# Substitutions in a minibinder against a HEPN domain-containing protein

A phenylalanine, flanked by tyrosines and acidic residues, marked the site on the target, a HEPN domain-containing protein. A 71-residue minibinder laid its second helix across this patch and its first against a neighbouring loop. All structures were modelled, and the effects on binding are estimates that have not been tested by experiment.

Target sequence: MKEEVVLRWLKKAENDLKTVKHLLILEDAPTDVIAFHCQQAVEKYFKAYLTQVDVRVKKTHDLETILALCIEKDKKFERLDKDGIYELTFYAVEIRYPEEYIELRIDEARALYETAKEVKEFVVERLREKGLRW

Starting binder sequence: NLEALEAHMEQLRRDIAIMERQVAINSALAERSGGAEREQAVSLTIHYGNMLGVTQHKLARTEEEYRRAAQ

This is the structural model for those sequences.
Amino acid sequence: MKEEVVLRWLKKAENDLKTVKHLLILEDAPTDVIAFHCQQAVEKYFKAYLTQVDVRVKKTHDLETILALCIEKDKKFERLDKDGIYELTFYAVEIRYPEEYIELRIDEARALYETAKEVKEFVVERLREKGLRW
Amino acid sequence: NLEALEAHMEQLRRDIAIMERQVAINSALAERSGGAEREQAVSLTIHYGNMLGVTQHKLARTEEEYRRAAQ
């Protein structure tokens, strides 16, 4: 059922956030893995919303495309921090040339986690307004 | 405090230089390529361009912090 799929996306996204929370405790936290899971969480939160409003998302869409679909359905998604979304996309894509490496610092990784939590709170609120209960 | 801000600005400037080079490299590649290679070059141009803007915003904010701390 549609609501079961929405709740499954929410649970998978929450597991990504739990992973990040634990990784951030580590003395030598793996910031690239943190960025990956933050991006995965945000993507899954957006997919949860799009599932609730009957929009099918192809697996190959990047976050900006997925967010554009959300905005098309609800203009309030324009309130989300686009710079944070750009950062998530950038650091989740592994671009590996030695002279091109841009290091993701721990304080920046923490900021990505805050962005992902803001998306969670925003999407959960949008879903509750659509009548989803859990 | 001032030393940490200077180090941060220096790092941001180095990141900006990398992003600018990647925008130029990939934008030129997109112009001379086709198919999948062109699509990848266009995508990288966009991603580095977006991140360039983000990093320029961070630099501007850090520069403002530095000015206030140094007065």

All substitutions were in the binder. Each mutant was made from, and compared with, the best design so far, termed the reference.

## Helix 2 and the aromatic patch

With p.Ile46Arg and p.His57Arg together, predicted binding was improved. Ile46 had made no lasting contact, whereas Arg46 formed salt bridges with target Asp62 and Glu64. At position 57, a hydrogen bond to target Asp83 became a salt bridge, and binder Gln11 also reached target Arg105. Long, positive side chains probably suited these acidic borders, although their contributions were not separated. Both arginines were carried forward.

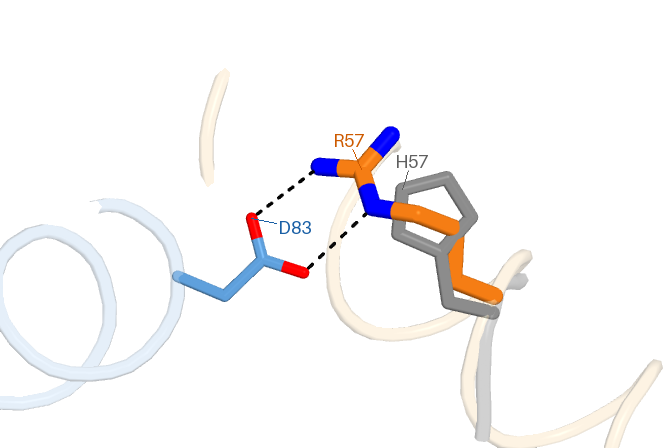
The p.His57Arg substitution beside target Asp83, with the old side chain in gray, the new one in orange and the target in blue. Dashes in these pictures mark polar contacts in a single prediction; some don't hold up in repeat predictions, and the text doesn't count them.

Predicted affinity increased with p.His47Val. Histidine had rested against target Thr89 alone, while valine touched Thr89, Phe90 and Val93. A compact nonpolar side chain appeared to fit this largely hydrophobic spot better than a polar ring. Binder Gln11 lost its contact with target Arg105, but the mutant still became the reference.

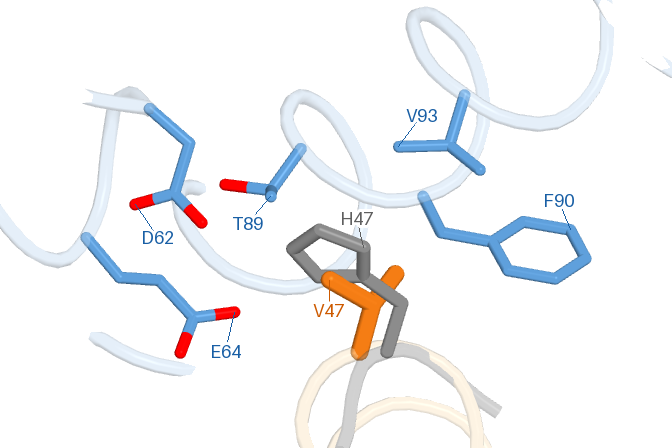
The p.His47Val substitution among target Asp62, Glu64, Thr89, Phe90 and Val93.

When p.Gln11Thr was combined with p.Met51Val, computed binding went down. Neither residue at position 11 engaged the target steadily. Met51 had lain across target Glu87, Phe90 and Tyr91, and the shorter, branched valine no longer reached Tyr91. A poorer fit at position 51 was the likelier cause, though it was not tested alone. The reference was retained.

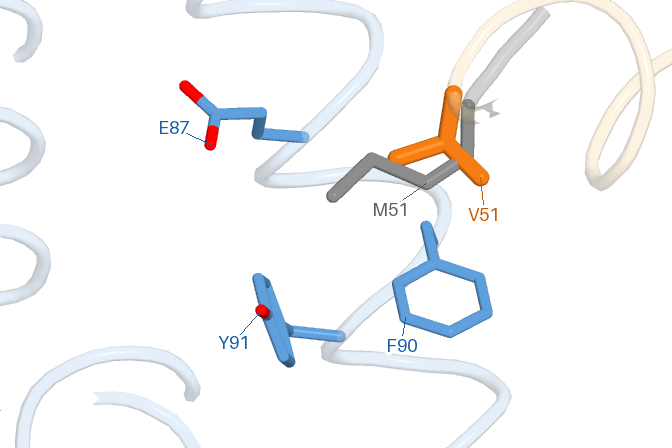
The p.Met51Val substitution with target Glu87, Phe90 and Tyr91.

The mutant carrying p.Ile18Ser and p.Asn50Ile was predicted to bind far more weakly. In the reference, Ile18 had leaned on target Glu100 and Ile102, while Asn50 had hydrogen-bonded to target Glu64 and lain against Tyr86. The mutant could not be placed reliably on the target, so its contacts could not be interpreted. Neither substitution was kept.

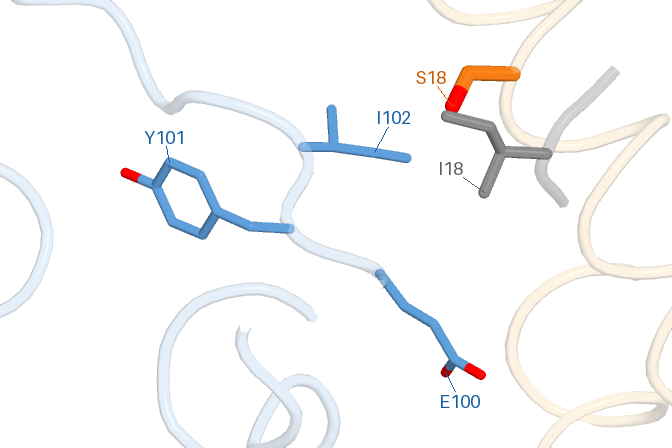
The p.Ile18Ser substitution near target Glu100, Tyr101 and Ile102.

On its own, p.Asn50Ile greatly reduced predicted binding and was rejected. Isoleucine still touched target Tyr86, but its side chain could not donate a hydrogen bond to Glu64. Binder Asp15 and Val47 also parted from target Ile102 and Thr89, respectively, suggesting that the asparagine helped to seat the whole binder. This substitution could have accounted for the preceding result, leaving the effect of Ser18 unknown.

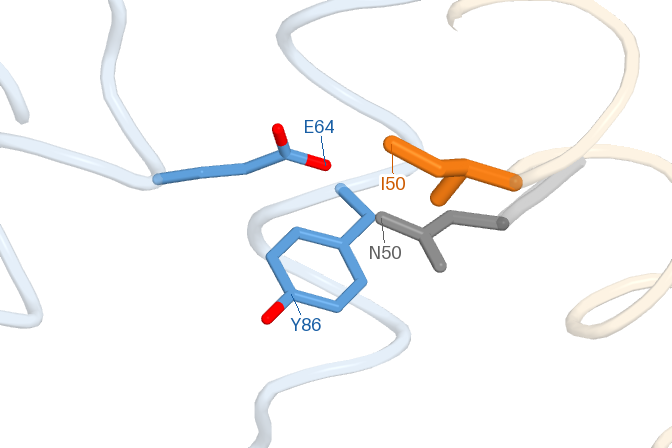
The p.Asn50Ile substitution with target Glu64 and Tyr86.

## The target loop and adjoining residues

Introducing p.Gln40Glu and p.Gln56Arg left predicted binding essentially unchanged. Position 40 traded a hydrogen bond with target Tyr97 for a salt bridge with target Arg96, perhaps an exchange of similar value. Position 56 had no stable partner before or after. The reference stayed as it was.

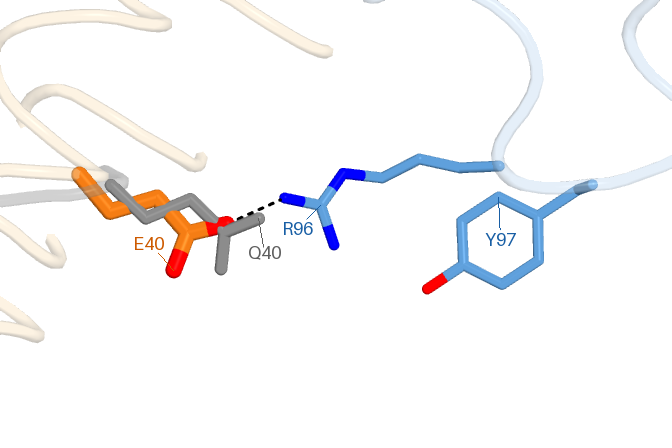
The p.Gln40Glu substitution beside target Arg96 and Tyr97.

For p.Ser43Asn with p.Tyr48Phe, predicted affinity was about the same, and neither was adopted. Both serine and asparagine at position 43 only grazed target Asp62. Phe48 preserved the contact with target Phe90 but lacked the hydroxyl that had bonded to target Glu94, which suggested that this hydrogen bond contributed little.

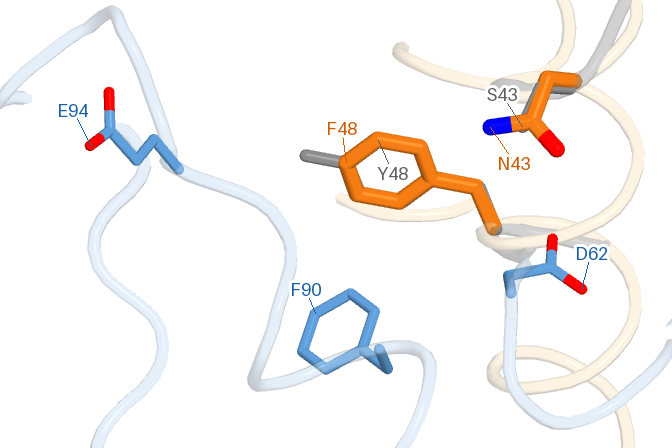
The p.Tyr48Phe and p.Ser43Asn substitutions with target Asp62, Phe90 and Glu94.

After p.Gln22Leu, computed binding went down sharply. Gln22 had hydrogen-bonded to target Glu100, whereas leucine lay against target Tyr97 instead. A branched, nonpolar side chain may have been poorly accommodated beside this acidic loop, but the contacts did not establish that the lost bond itself caused so large an effect. Glutamine was retained.

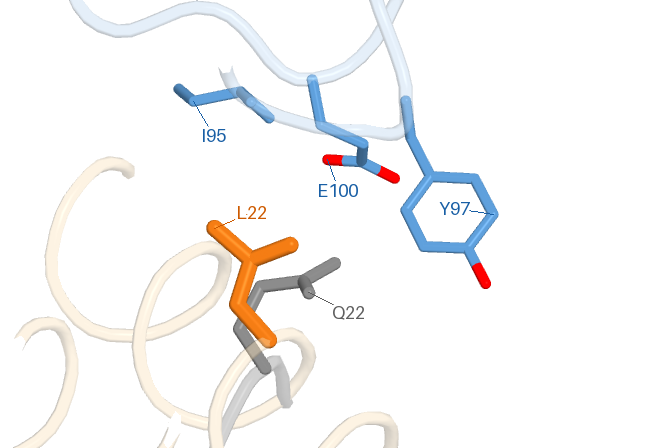
The p.Gln22Leu substitution near target Ile95, Tyr97 and Glu100.

The pair p.Ile18Tyr and p.Leu44Met made no appreciable difference to predicted binding. Tyr18 stayed against target Ile102 and exchanged the Glu100 contact for packing and a hydrogen bond with Glu94. Met44 settled onto target Val93, which leucine had only brushed. Meanwhile, binder Met19 left target Ile102 and binder Gln22 lost its bond to Glu100. Gains and losses may have cancelled, and the Gln22 bond appeared dispensable in this setting. The pair was not carried forward.

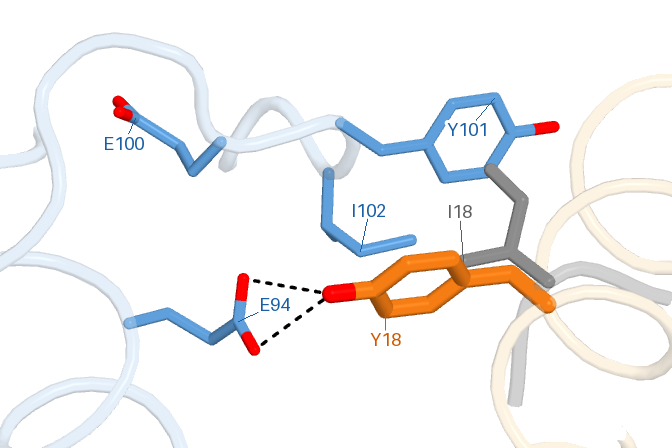
The p.Ile18Tyr substitution with target Glu94, Glu100, Tyr101 and Ile102.

## The charged rim and the centre

With p.His8Tyr and p.Met51Tyr, predicted affinity decreased, and the reference stood. Tyr8 kept the contact with target Arg105 and added packing and a hydrogen bond with Glu108. Tyr51 retained the partners of methionine, reached target Ile102 and hydrogen-bonded to Tyr91. However, binder Gln22 lost its bond to target Glu100, and binder Val54 separated from target Glu87. A rigid ring in the centre may have displaced its neighbours, offsetting the added contacts.

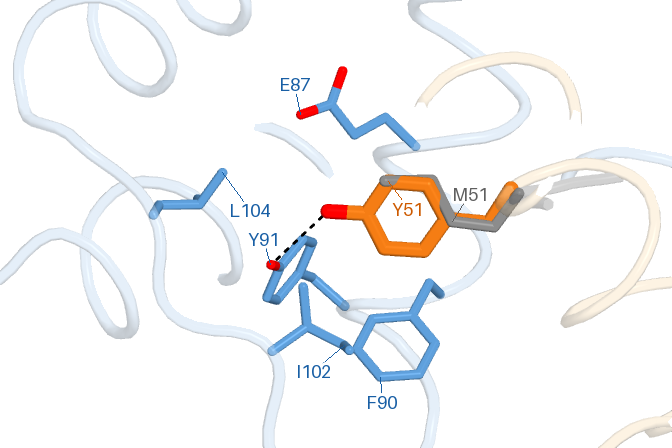
The p.Met51Tyr substitution among target Glu87, Phe90, Tyr91, Ile102 and Leu104.

The mutant with p.His8Arg and p.Ser43Phe was predicted to bind more tightly. Like histidine, Arg8 lay against target Arg105, which now brought like charges together, but it also formed a salt bridge with target Glu108. Phe43 covered target Asp62 and Val93, where serine had made only marginal contact with Asp62. Binder Arg46 gained packing against target Glu64, while the bond from binder Gln22 to Glu100 was lost. The new charge pair, the larger covered surface or both could have been responsible. This mutant became the reference.

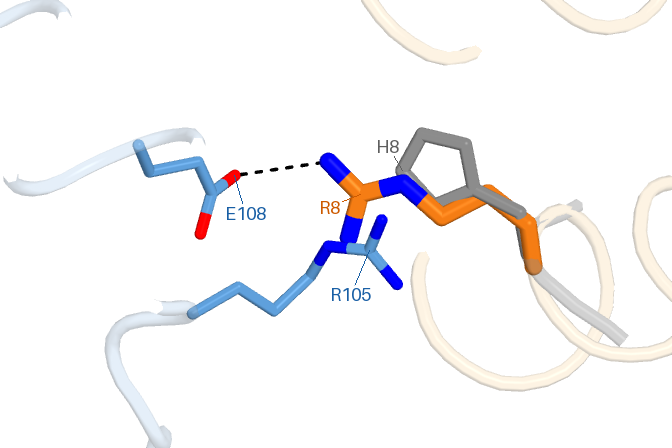
The p.His8Arg substitution beside target Arg105 and Glu108.

Combining p.Arg57Lys with p.Lys58Leu strongly reduced predicted binding. Lys57 maintained the salt bridge to target Asp83. Lys58, however, had paired with target Glu87 and Glu108, and leucine found no steady partner there. Removal of that charge was the more plausible cause, and a new contact between binder Phe43 and target Thr89 did not compensate. Both substitutions were discarded.

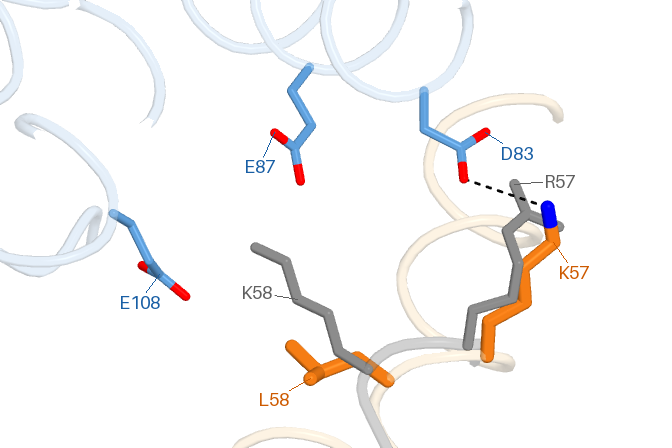
The p.Arg57Lys and p.Lys58Leu substitutions with target Asp83, Glu87 and Glu108.

For p.Arg46Leu together with p.Asn50Ile, predicted affinity decreased steeply, and the reference was kept. Leu46 lost the salt bridges to target Asp62 and Glu64, and Ile50 again touched Tyr86 without bonding to Glu64. Packing also lapsed between binder Arg8, Phe43 and Val47 and target Arg105, Asp62 and Thr89, respectively, although binder Gln11 now touched Arg105. Because p.Asn50Ile had been very damaging alone, the added cost of Leu46 could not be judged.

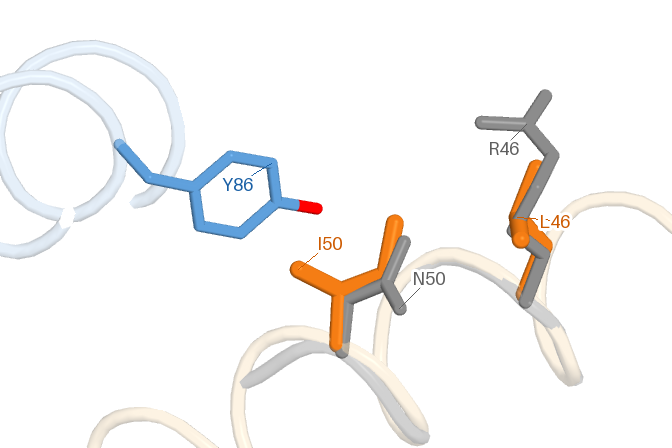
The p.Arg46Leu and p.Asn50Ile substitutions near target Tyr86, with the old binder laid onto the new pose.

Computed binding went down with p.Arg8Trp and p.Met51His, so neither was retained. Trp8 lay against target Arg105 and Glu108 but could not form the salt bridge. His51 contacted target Glu87 and Phe90 and, like valine, missed Tyr91. Either loss could have mattered, and the return of the hydrogen bond between binder Gln22 and target Glu100 did not make up the difference.

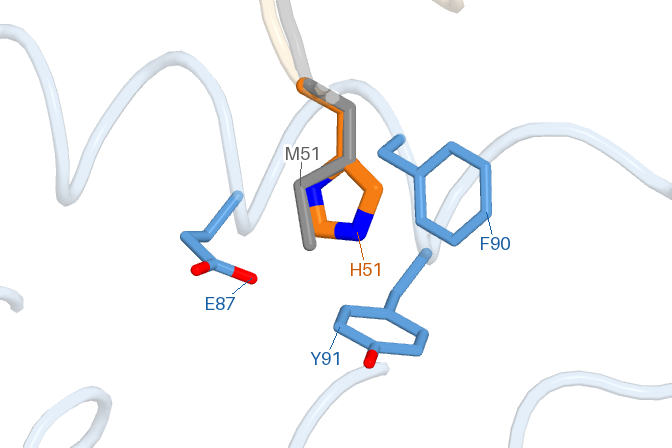
The p.Met51His substitution with target Glu87, Phe90 and Tyr91.

## The surfaces around target Tyr86 and Ile102

When p.Gln22Tyr accompanied p.Val54Trp, predicted binding was severely reduced. Gln22 had only skimmed target Glu100 in this reference, while Val54 had nestled against target Asp83, Tyr86 and Glu87. No trustworthy arrangement of the mutant complex emerged. Tryptophan may have been too bulky, but position 22 had already been sensitive to leucine, so either change could have contributed. The mutant was set aside.

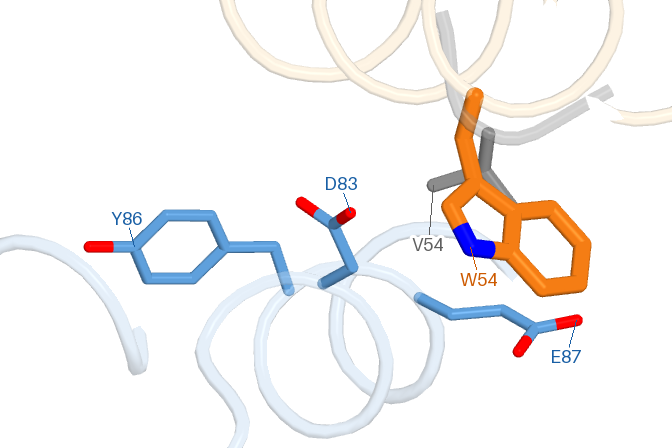
The p.Val54Trp substitution with target Asp83, Tyr86 and Glu87.

The single substitution p.Ile18Val left computed binding about level. Valine touched target Glu100 and Ile102 just as isoleucine had, so the extra carbon seemed to add little at this part of the loop. Ile18 remained in the reference.

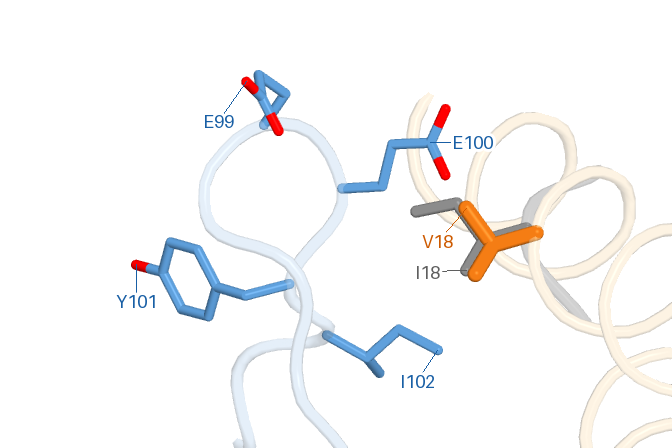
The p.Ile18Val substitution near target Glu99, Glu100, Tyr101 and Ile102.

A mutant bearing p.Asp15Met and p.Val54Lys was predicted to bind much more weakly and was not adopted. Asp15 had rested on target Ile102, and Val54 on target Asp83, Tyr86 and Glu87. The placement of the mutant was too uncertain for new contacts to explain the result. Lysine might have fitted poorly in the space held by valine despite the nearby acids, but an effect of Met15 could not be excluded.

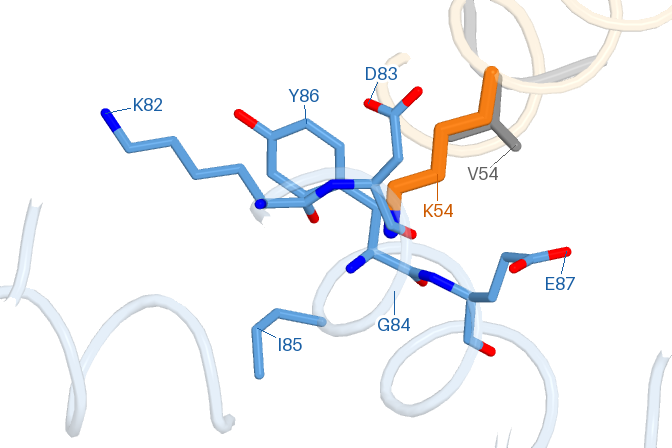
The p.Val54Lys substitution near target Asp83, Tyr86 and Glu87, with the mutant laid onto the pose of the earlier design.

## The interface as a whole

The best design carried p.His8Arg, p.Ser43Phe, p.Ile46Arg, p.His47Val and p.His57Arg. Its predicted binding was greatly improved over the start, and its interface was modelled with confidence.

Final binder sequence: NLEALEARMEQLRRDIAIMERQVAINSALAERSGGAEREQAVFLTRVYGNMLGVTQRKLARTEEEYRRAAQ

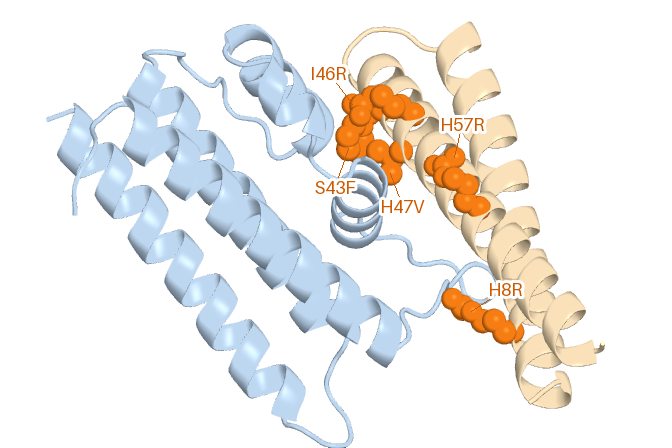
The final complex, with the target in pale blue, the binder in pale orange and the side chains that differ from the start as orange spheres.

The predictions favoured a closely fitted, nonpolar centre on binder helix 2. Val47, Tyr48 and Met51 gathered around target Phe90, Val54 sat against target Tyr86, and Phe43 extended the cover to target Val93. Around this centre they favoured positive side chains facing the target's acids: Arg46 at Asp62 and Glu64, Arg57 at Asp83, Lys58 at Glu87 and Glu108, and Arg8 at Glu108. Binder Asp15, Ile18 and Met19 covered target Ile102, and binder Arg21 paired with target Glu100.

Single substitutions gave the firmest guidance, favouring valine over histidine at binder position 47 and polar amides over branched nonpolar side chains at 22 and 50. Paired substitutions argued, less certainly, against replacing the flexible Met51, enlarging Val54 or removing the positive charges. Positions 18, 40, 44, 48 and 56 each accepted at least one alternative without predicted gain, so added contacts alone were a poor guide to a better design.